Client: The target is the flagellar secretion chaperone FliS from Eubacteriales. Both chains are numbered sequentially.

Target sequence: MIAKDPYKSYQQNAVLSAAPEELTTMLYQRLVKDLKLARESVEKKDIEAAHRCITHAQDIIAHLLDTLDTSYEVGQNLQLMYDYMNRRLVEANIKKDPEILREIAGYAAELRDTWVQAVKQVKTGVAAGS

Starting nanobody: QVQLQESGGGLVQAGGSLRLSCAASGSSGVIDRMGWYRQAPGKQRELVAAITNGGSTKYANSVKGRFTISRDNAANTVYLQMNSLKPEDTAVYYCNVKELSPSLVLTDYWGQGTQVTVSS

Co-folded model of the target and the binder:
Amino acid sequence: MIAKDPYKSYQQNAVLSAAPEELTTMLYQRLVKDLKLARESVEKKDIEAAHRCITHAQDIIAHLLDTLDTSYEVGQNLQLMYDYMNRRLVEANIKKDPEILREIAGYAAELRDTWVQAVKQVKTGVAAGS
Amino acid sequence: QVQLQESGGGLVQAGGSLRLSCAASGSSGVIDRMGWYRQAPGKQRELVAAITNGGSTKYANSVKGRFTISRDNAANTVYLQMNSLKPEDTAVYYCNVKELSPSLVLTDYWGQGTQVTVSS
């Protein structure tokens, strides 16, 4: 057995064994990370790294949008948010604008936190309301 | 590399039924989204139906109530039950699968397509 990075192996096992709601949490976490790294890359003028991070963030958002149920109001509001984030990220990638990246990272973190709380409420059975 | 095996197309009279299947093999990650798109001659490819790993479904309005998508997660196989078929359902149907790698990279895979022809 060749020595492997045990941190990377642990992360890969988590993805392969994750329930669907846990995969969504991991995608939000990665979205926030990508946007932070994109902003840092823009600031240090690493244009290739910024582009990779922004495009992967867009891939994640597109996937979340594809799997979204818009038959009720929360889903419709999320669709509007994802559409906005995508349009702003196109602009951020063209202009290499770190302020747009900061804005969208903030929204991504808020979405992550909201999702984590919703999953926690379902798993614990606590009737705390939304 | 994900490989897709499509089956189930053919010629059917209006009002009839067909069942499409698409088996995905060779994934090193999670097959997160599976579905079907179709393209009629002279038209753009359009989503017909999709289903996530968790079972959430989407349908085009033109097929809602007539088509049912389902999946077998153990076999990584998606099915499209097409009932009450109409001539306007005539198209090449393409299986689409989205793999999420262990590194959280998303990749789309497409089948070669299967012809569905609905005659009057």

Every structure and every binding effect discussed here is computed, not measured in a laboratory.

The first step makes three mutations: glutamate in place of Asn53 in CDR2, and leucine in place of Pro102 and arginine in place of Leu106, both in CDR3. What happens?

Consultant: The modelled interaction gets weaker, so the starting design remains the parent. There, Pro102 sits against the target's Gln12 and Leu16, Leu106 against its Asp59 and His63, and Asn53 only grazes Pro20 and Leu23. The triple mutant is placed differently: Glu53 forms a salt bridge with the target's Arg87, Leu102 meets Tyr107 and Arg106 meets Leu80. The three mutations can't be separated.

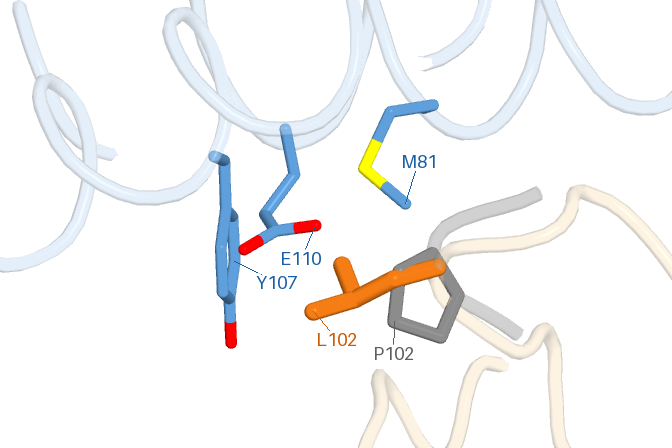
Leucine in place of Pro102, with the old side chain gray, the new one orange and the target's Met81, Tyr107 and Glu110 blue; the old binder is laid onto the new pose. The close-ups each come from a single predicted structure, whose polar contacts are dashed; some don't hold up in repeat predictions, and the text doesn't count them.

Client: The next step puts lysine in place of Arg33 in CDR1 and serine in place of Leu106. How does the pair do?

Consultant: It is much less likely to bind, by the model, and the parent stays. Arg33 lies against the target's Asp66, and Leu106 touches Asp59 and His63. With both replaced, the model finds no placement it trusts. Serine is smaller and more polar than leucine, which may cost contact, but the lysine could also contribute.

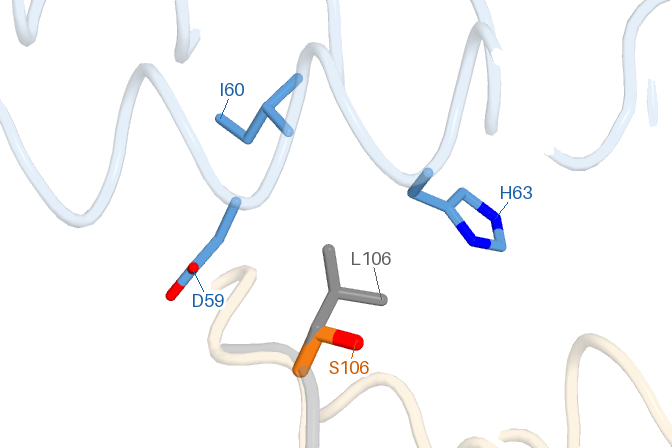
Serine in place of Leu106, laid onto the earlier design's pose, with the target's Asp59, Ile60 and His63.

Client: Now a single mutation in CDR3: serine in place of Leu104.

Consultant: This is expected to reduce affinity sharply, and it is dropped. In the parent, the Leu104 side chain nestles against the target's Val15, Met26 and Arg30, while its backbone hydrogen-bonds to His56. With serine, no dependable pose emerges. The likely reason is lost greasy contact, since serine is small and polar.

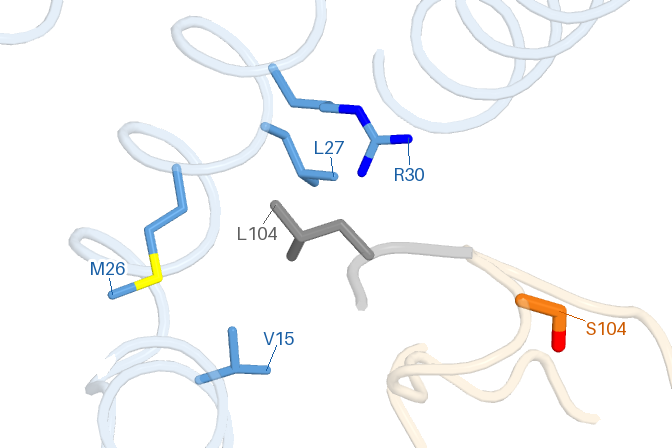
Serine in place of Leu104, laid onto the earlier design's pose, with the target's Val15, Met26, Leu27 and Arg30.

Client: Next, isoleucine in place of Leu106, alone.

Consultant: The modelled interaction gets stronger, and Ile106 joins the parent. It keeps the contacts with the target's Asp59 and His63 and adds Ile60, while Leu104 now also reaches Leu27. The added greasy contact probably helps.

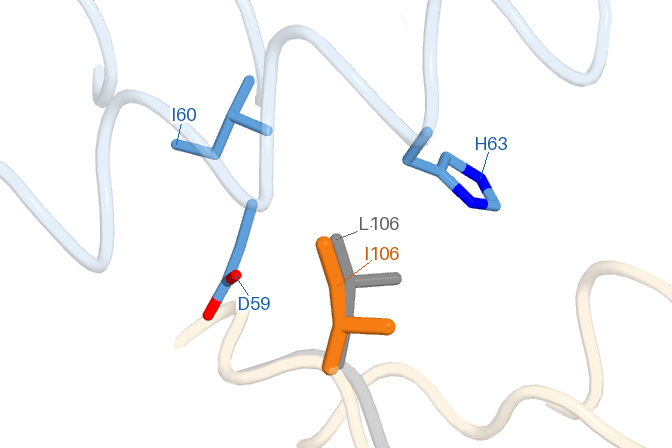
Isoleucine in place of Leu106, with the target's Asp59, Ile60 and His63.

Client: This step has three mutations: glycine in place of Ser28 and histidine in place of Arg33, both in CDR1, and asparagine in place of Thr52 in CDR2.

Consultant: By the model, the triple mutant is far less likely to bind, so none is kept. In the parent, Arg33 contacts the target's Asp66, Thr52 contacts Thr67, and Ser28 lightly meets Leu16. The variant has no reliable pose, so its contacts can't be read, nor can the loss be pinned on one mutation.

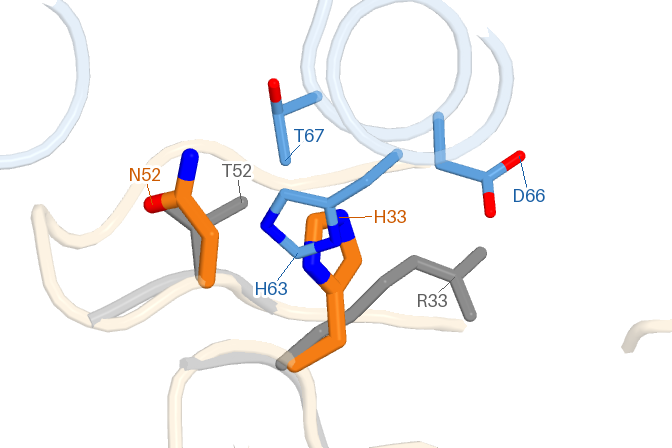
Histidine in place of Arg33 and asparagine in place of Thr52, laid onto the earlier design's pose, with the target's His63, Asp66 and Thr67.

Client: What about isoleucine in place of Leu100 together with phenylalanine in place of Val105, both in CDR3?

Consultant: Together they are expected to enhance affinity, and both are carried forward. Ile100 keeps Leu100's hold on the target's Leu23 and Leu27 and adds His63. Val105 hardly meets His56, whereas Phe105 rests firmly against it, as a larger aromatic side chain plausibly would. Ile106 loses its contact with Asp59, evidently a tolerable price. How much each mutation gives is unknown.

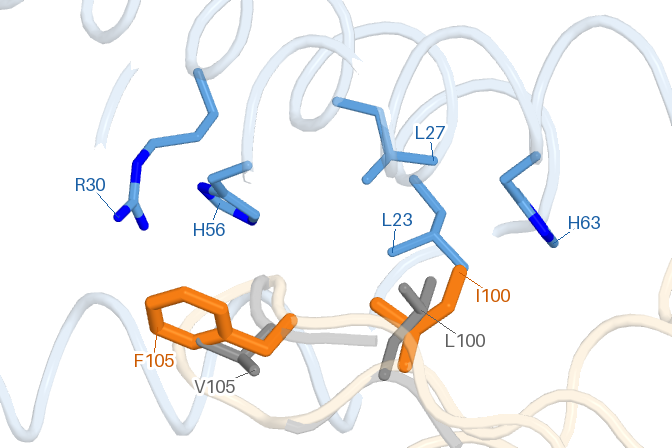
Isoleucine in place of Leu100 and phenylalanine in place of Val105, with the target's Leu23, Leu27, Arg30, His56 and His63.

Client: Now asparagine in place of Lys98, also in CDR3.

Consultant: The modelled interaction weakens greatly, and the parent keeps its lysine. Lys98 forms a salt bridge with the target's Asp66 and lies against His63. Asn98 hydrogen-bonds to His63 but has no charge to pair with Asp66, which probably explains much of the loss.

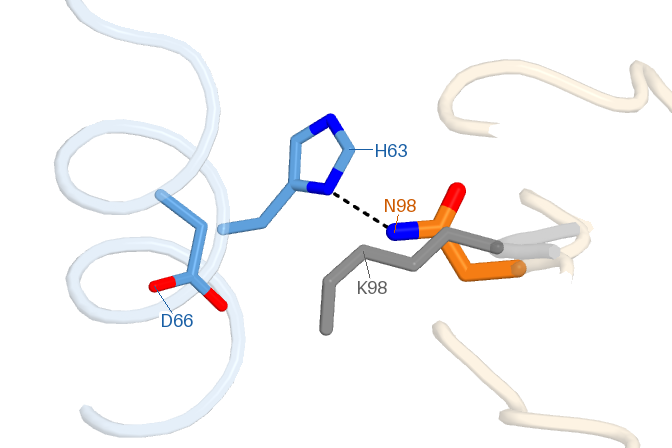
Asparagine in place of Lys98, with the target's His63 and Asp66.

Client: Three more at once: proline in place of Ser28 and lysine in place of Gly29 in CDR1, and isoleucine in place of Gly54 in CDR2.

Consultant: A large drop in predicted binding follows, and all three are discarded. The parent residues have only slight contacts, Ser28 and Gly29 with the target's Leu16 and Gly54 with Pro20. The variant gets no trustworthy pose. Such faint contacts don't explain so large a loss, and the mutations aren't tested apart.

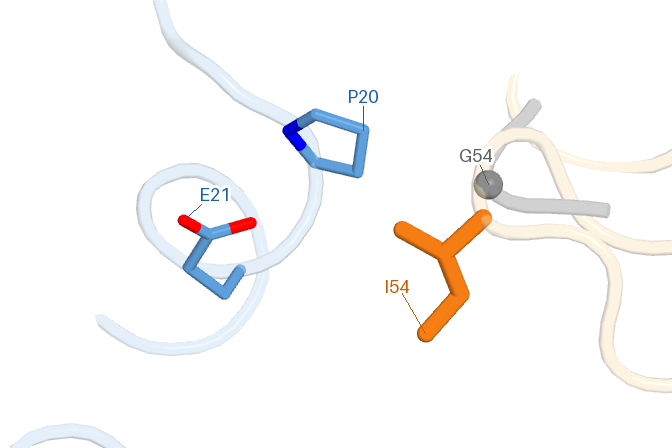
Isoleucine in place of Gly54, with the target's Pro20 and Glu21.

Client: Back to CDR1, with proline in place of Arg33 as the only change.

Consultant: It is much less likely to bind, by the model, and Arg33 stays. In the current parent, Arg33 touches the target's Asp66 and Thr67, and its side chain hydrogen-bonds to the backbone of Asp66. With proline the pose can't be trusted. Proline's small side chain has less reach, which may be part of the reason.

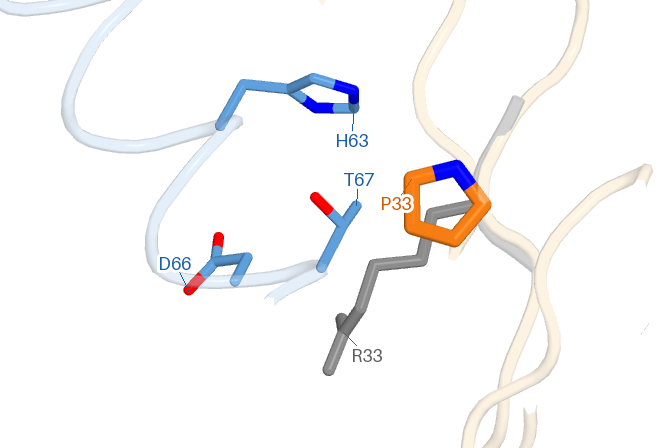
Proline in place of Arg33, laid onto the earlier design's pose, with the target's His63, Asp66 and Thr67.

Client: The next pair is alanine in place of Asn53 and histidine in place of Pro102.

Consultant: The pair is expected to reduce affinity, so the parent is unchanged. Asn53 rests on the target's Pro20, a contact the smaller alanine loses. Pro102 touches Gln12 and Leu16, while His102 keeps Gln12 but trades Leu16 for Val15. Either change could be responsible.

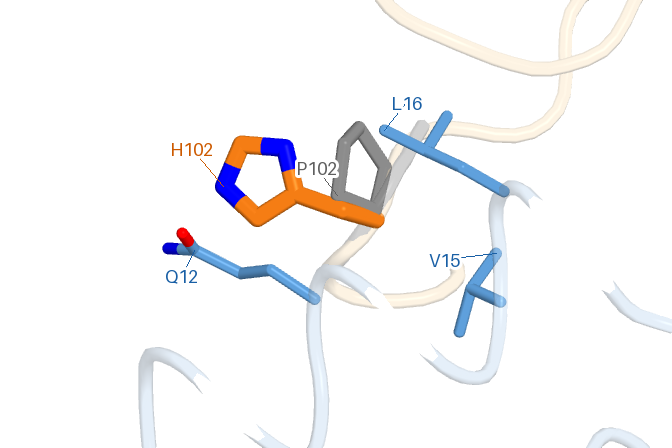
Histidine in place of Pro102, with the target's Gln12, Val15 and Leu16.

Client: Then threonine in place of Ser28, arginine in place of Asn53, and serine in place of Asp108, near the end of CDR3.

Consultant: The modelled interaction gets stronger, and all three enter the parent. Arg53 keeps the contact with the target's Pro20, and its side chain adds a hydrogen bond to the backbone of Ala18. Thr28 still only brushes Leu16, and position 108 has no lasting target contact before or after. Lys98 loses its contact with His63. Arg53 is the likeliest source of the gain, but nothing isolates it.

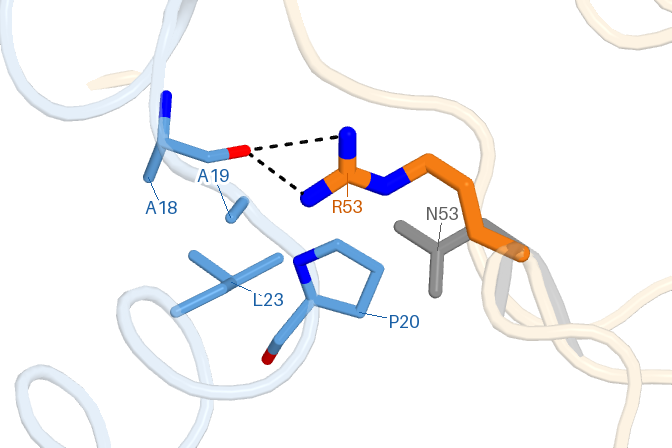
Arginine in place of Asn53, with the target's Ala18, Ala19, Pro20 and Leu23.

Client: Does valine in place of Thr28 matter?

Consultant: Hardly: predicted binding is about the same, and the parent keeps threonine. Both side chains only skim the target's Leu16. Arg33 regains its hydrogen bond to the backbone of Asp66, with no clear benefit.

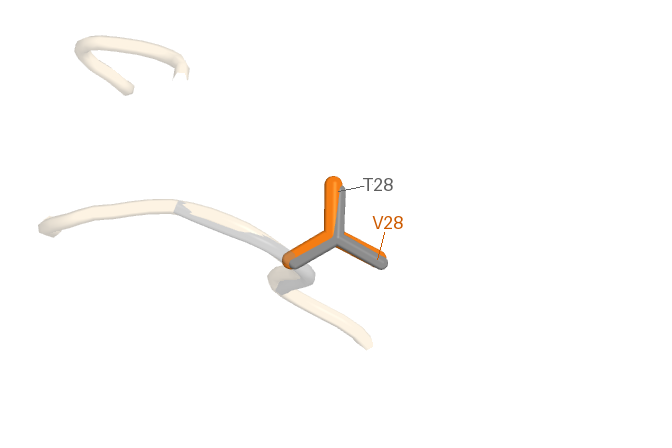
Valine in place of Thr28, with no target residue close enough to be drawn.

Client: Position 33 again, now with tyrosine in place of Arg33.

Consultant: This one is more likely to bind, by the model, and Tyr33 is carried forward. It touches the same target residues as arginine did, Asp66 and Thr67. Elsewhere, Asp32 gains Leu23 and Ile106 regains Asp59, while Val30 loses Val15. Tyrosine's broad aromatic ring may suit the spot, though the contacts explain the gain only in part.

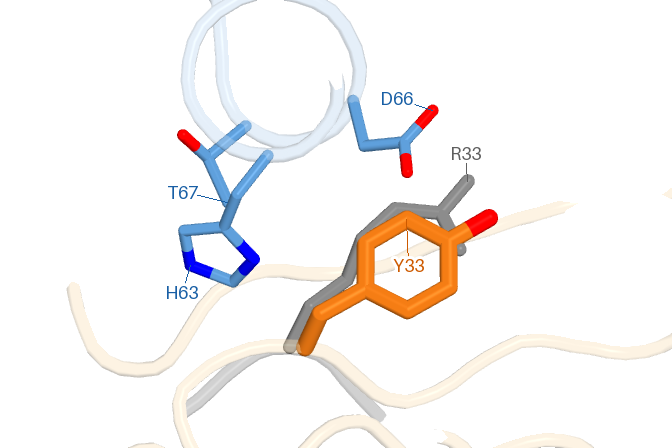
Tyrosine in place of Arg33, with the target's His63, Asp66 and Thr67.

Client: Next, isoleucine in place of Val30 in CDR1 and tryptophan in place of Arg53.

Consultant: The modelled interaction gets weaker, and neither is kept. Trp53 spreads over the target's Ala18, Ala19, Pro20 and Leu23, but gives up arginine's hydrogen bond to the backbone of Ala18. Ile30 holds Leu23 but loses Val30's contact with Leu16, and Asp32 loses Leu23. More contact at position 53 evidently doesn't make up for the other losses.

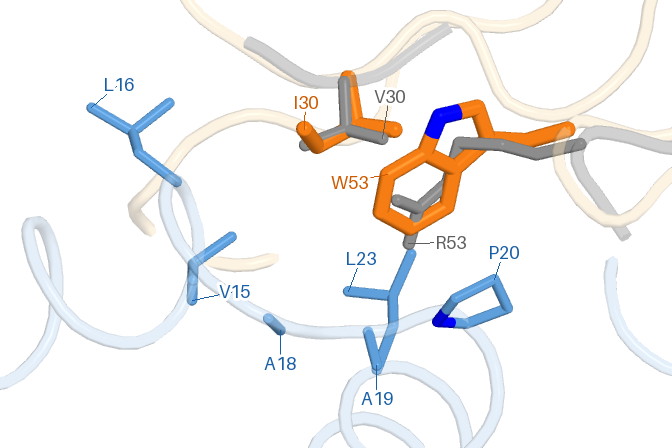
Tryptophan in place of Arg53 and isoleucine in place of Val30, with the target's Val15, Leu16, Ala18, Ala19, Pro20 and Leu23.

Client: And threonine in place of Ile106?

Consultant: That is expected to reduce affinity, so isoleucine remains. Ile106 touches the target's Asp59, Ile60 and His63, and Thr106 keeps only His63. Lys98 gains contact with Asp66, but not enough to compensate. Threonine is more polar, which probably suits Ile60 less well.

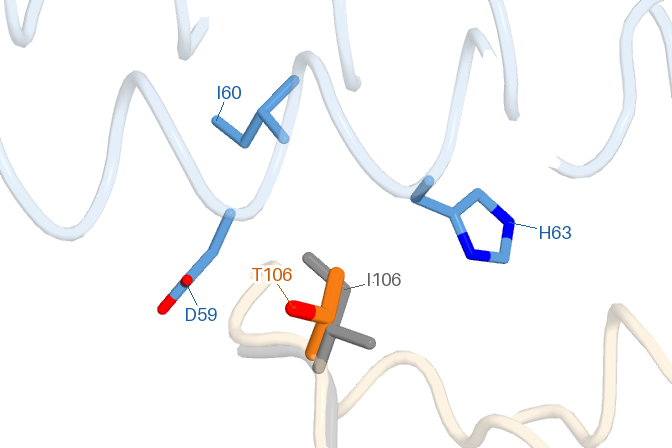
Threonine in place of Ile106, with the target's Asp59, Ile60 and His63.

Client: Now two glycines, one in place of Arg53 and one in place of Pro102.

Consultant: Predicted binding falls steeply, and the parent stands. Gly53 loses both the hydrogen bond to Ala18 and the contact with Pro20. Gly102 has only faint contact where Pro102 sat firmly against the target's Gln12 and Leu16, and Ile100 loses Leu27. Glycine has no side chain to fill either place, a likely cause, though the two shares are unknown.

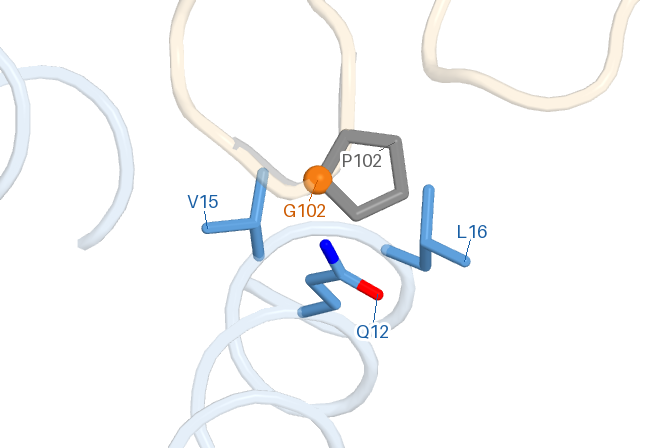
Glycine in place of Pro102, with the target's Gln12, Val15 and Leu16.

Client: This step combines isoleucine in place of Val30 with serine in place of Lys98.

Consultant: The pair is less likely to bind, by the model, and is not adopted. Ile30 keeps Val30's contacts with the target's Leu16 and Leu23. Ser98 merely grazes His63 and, being uncharged, loses the salt bridge with Asp66, the more probable cause. Asp32 also loses Leu23, and Ile106 loses Asp59.

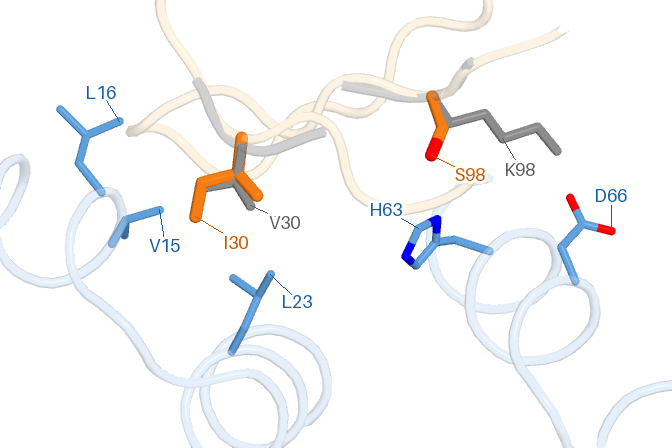
Isoleucine in place of Val30 and serine in place of Lys98, with the target's Val15, Leu16, Leu23, His63 and Asp66.

Client: Which design comes out on top?

Consultant: The parent that gained Tyr33 does, and its modelled interaction is far stronger than the starting design's. It carries Thr28, Tyr33, Arg53, Ile100, Phe105, Ile106 and Ser108.

Final sequence: QVQLQESGGGLVQAGGSLRLSCAASGSTGVIDYMGWYRQAPGKQRELVAAITRGGSTKYANSVKGRFTISRDNAANTVYLQMNSLKPEDTAVYYCNVKEISPSLFITSYWGQGTQVTVSS

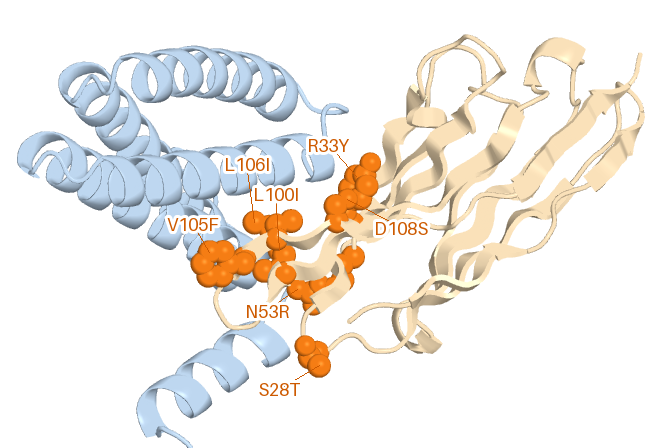
The whole final complex, with the target pale blue, the binder pale orange and the side chains that differ from the start shown as orange spheres.

Client: So what does this target want from a binder?

Consultant: The predictions favor a greasy CDR3 flanked by a few well-placed polar contacts. Leucine at 104 matters most clearly, set among the target's Val15, Met26 and Arg30; serine there is heavily penalized. Position 106 favors isoleucine beside Ile60, over both leucine and threonine. Isoleucine at 100 and phenylalanine at 105 look favorable, but were only tested together.

At 98, the predictions favor a positive charge facing the target's Asp66: asparagine alone does badly, and serine does poorly in a pair. At 33, tyrosine beats arginine and proline is strongly disfavored; lysine and histidine appear only in failing combinations.

Proline at 102 is worth keeping, since leucine, histidine and glycine all appear in weaker designs, though never alone. Arginine at 53 looks useful for reaching Ala18 and Pro20, with the same caution. Position 28 matters little between threonine and valine, and replacing valine at 30 with isoleucine has shown no benefit. Above all, the predictions advise against small or polar replacements at the greasy CDR3 positions 104 and 106, and against removing the charge at 98.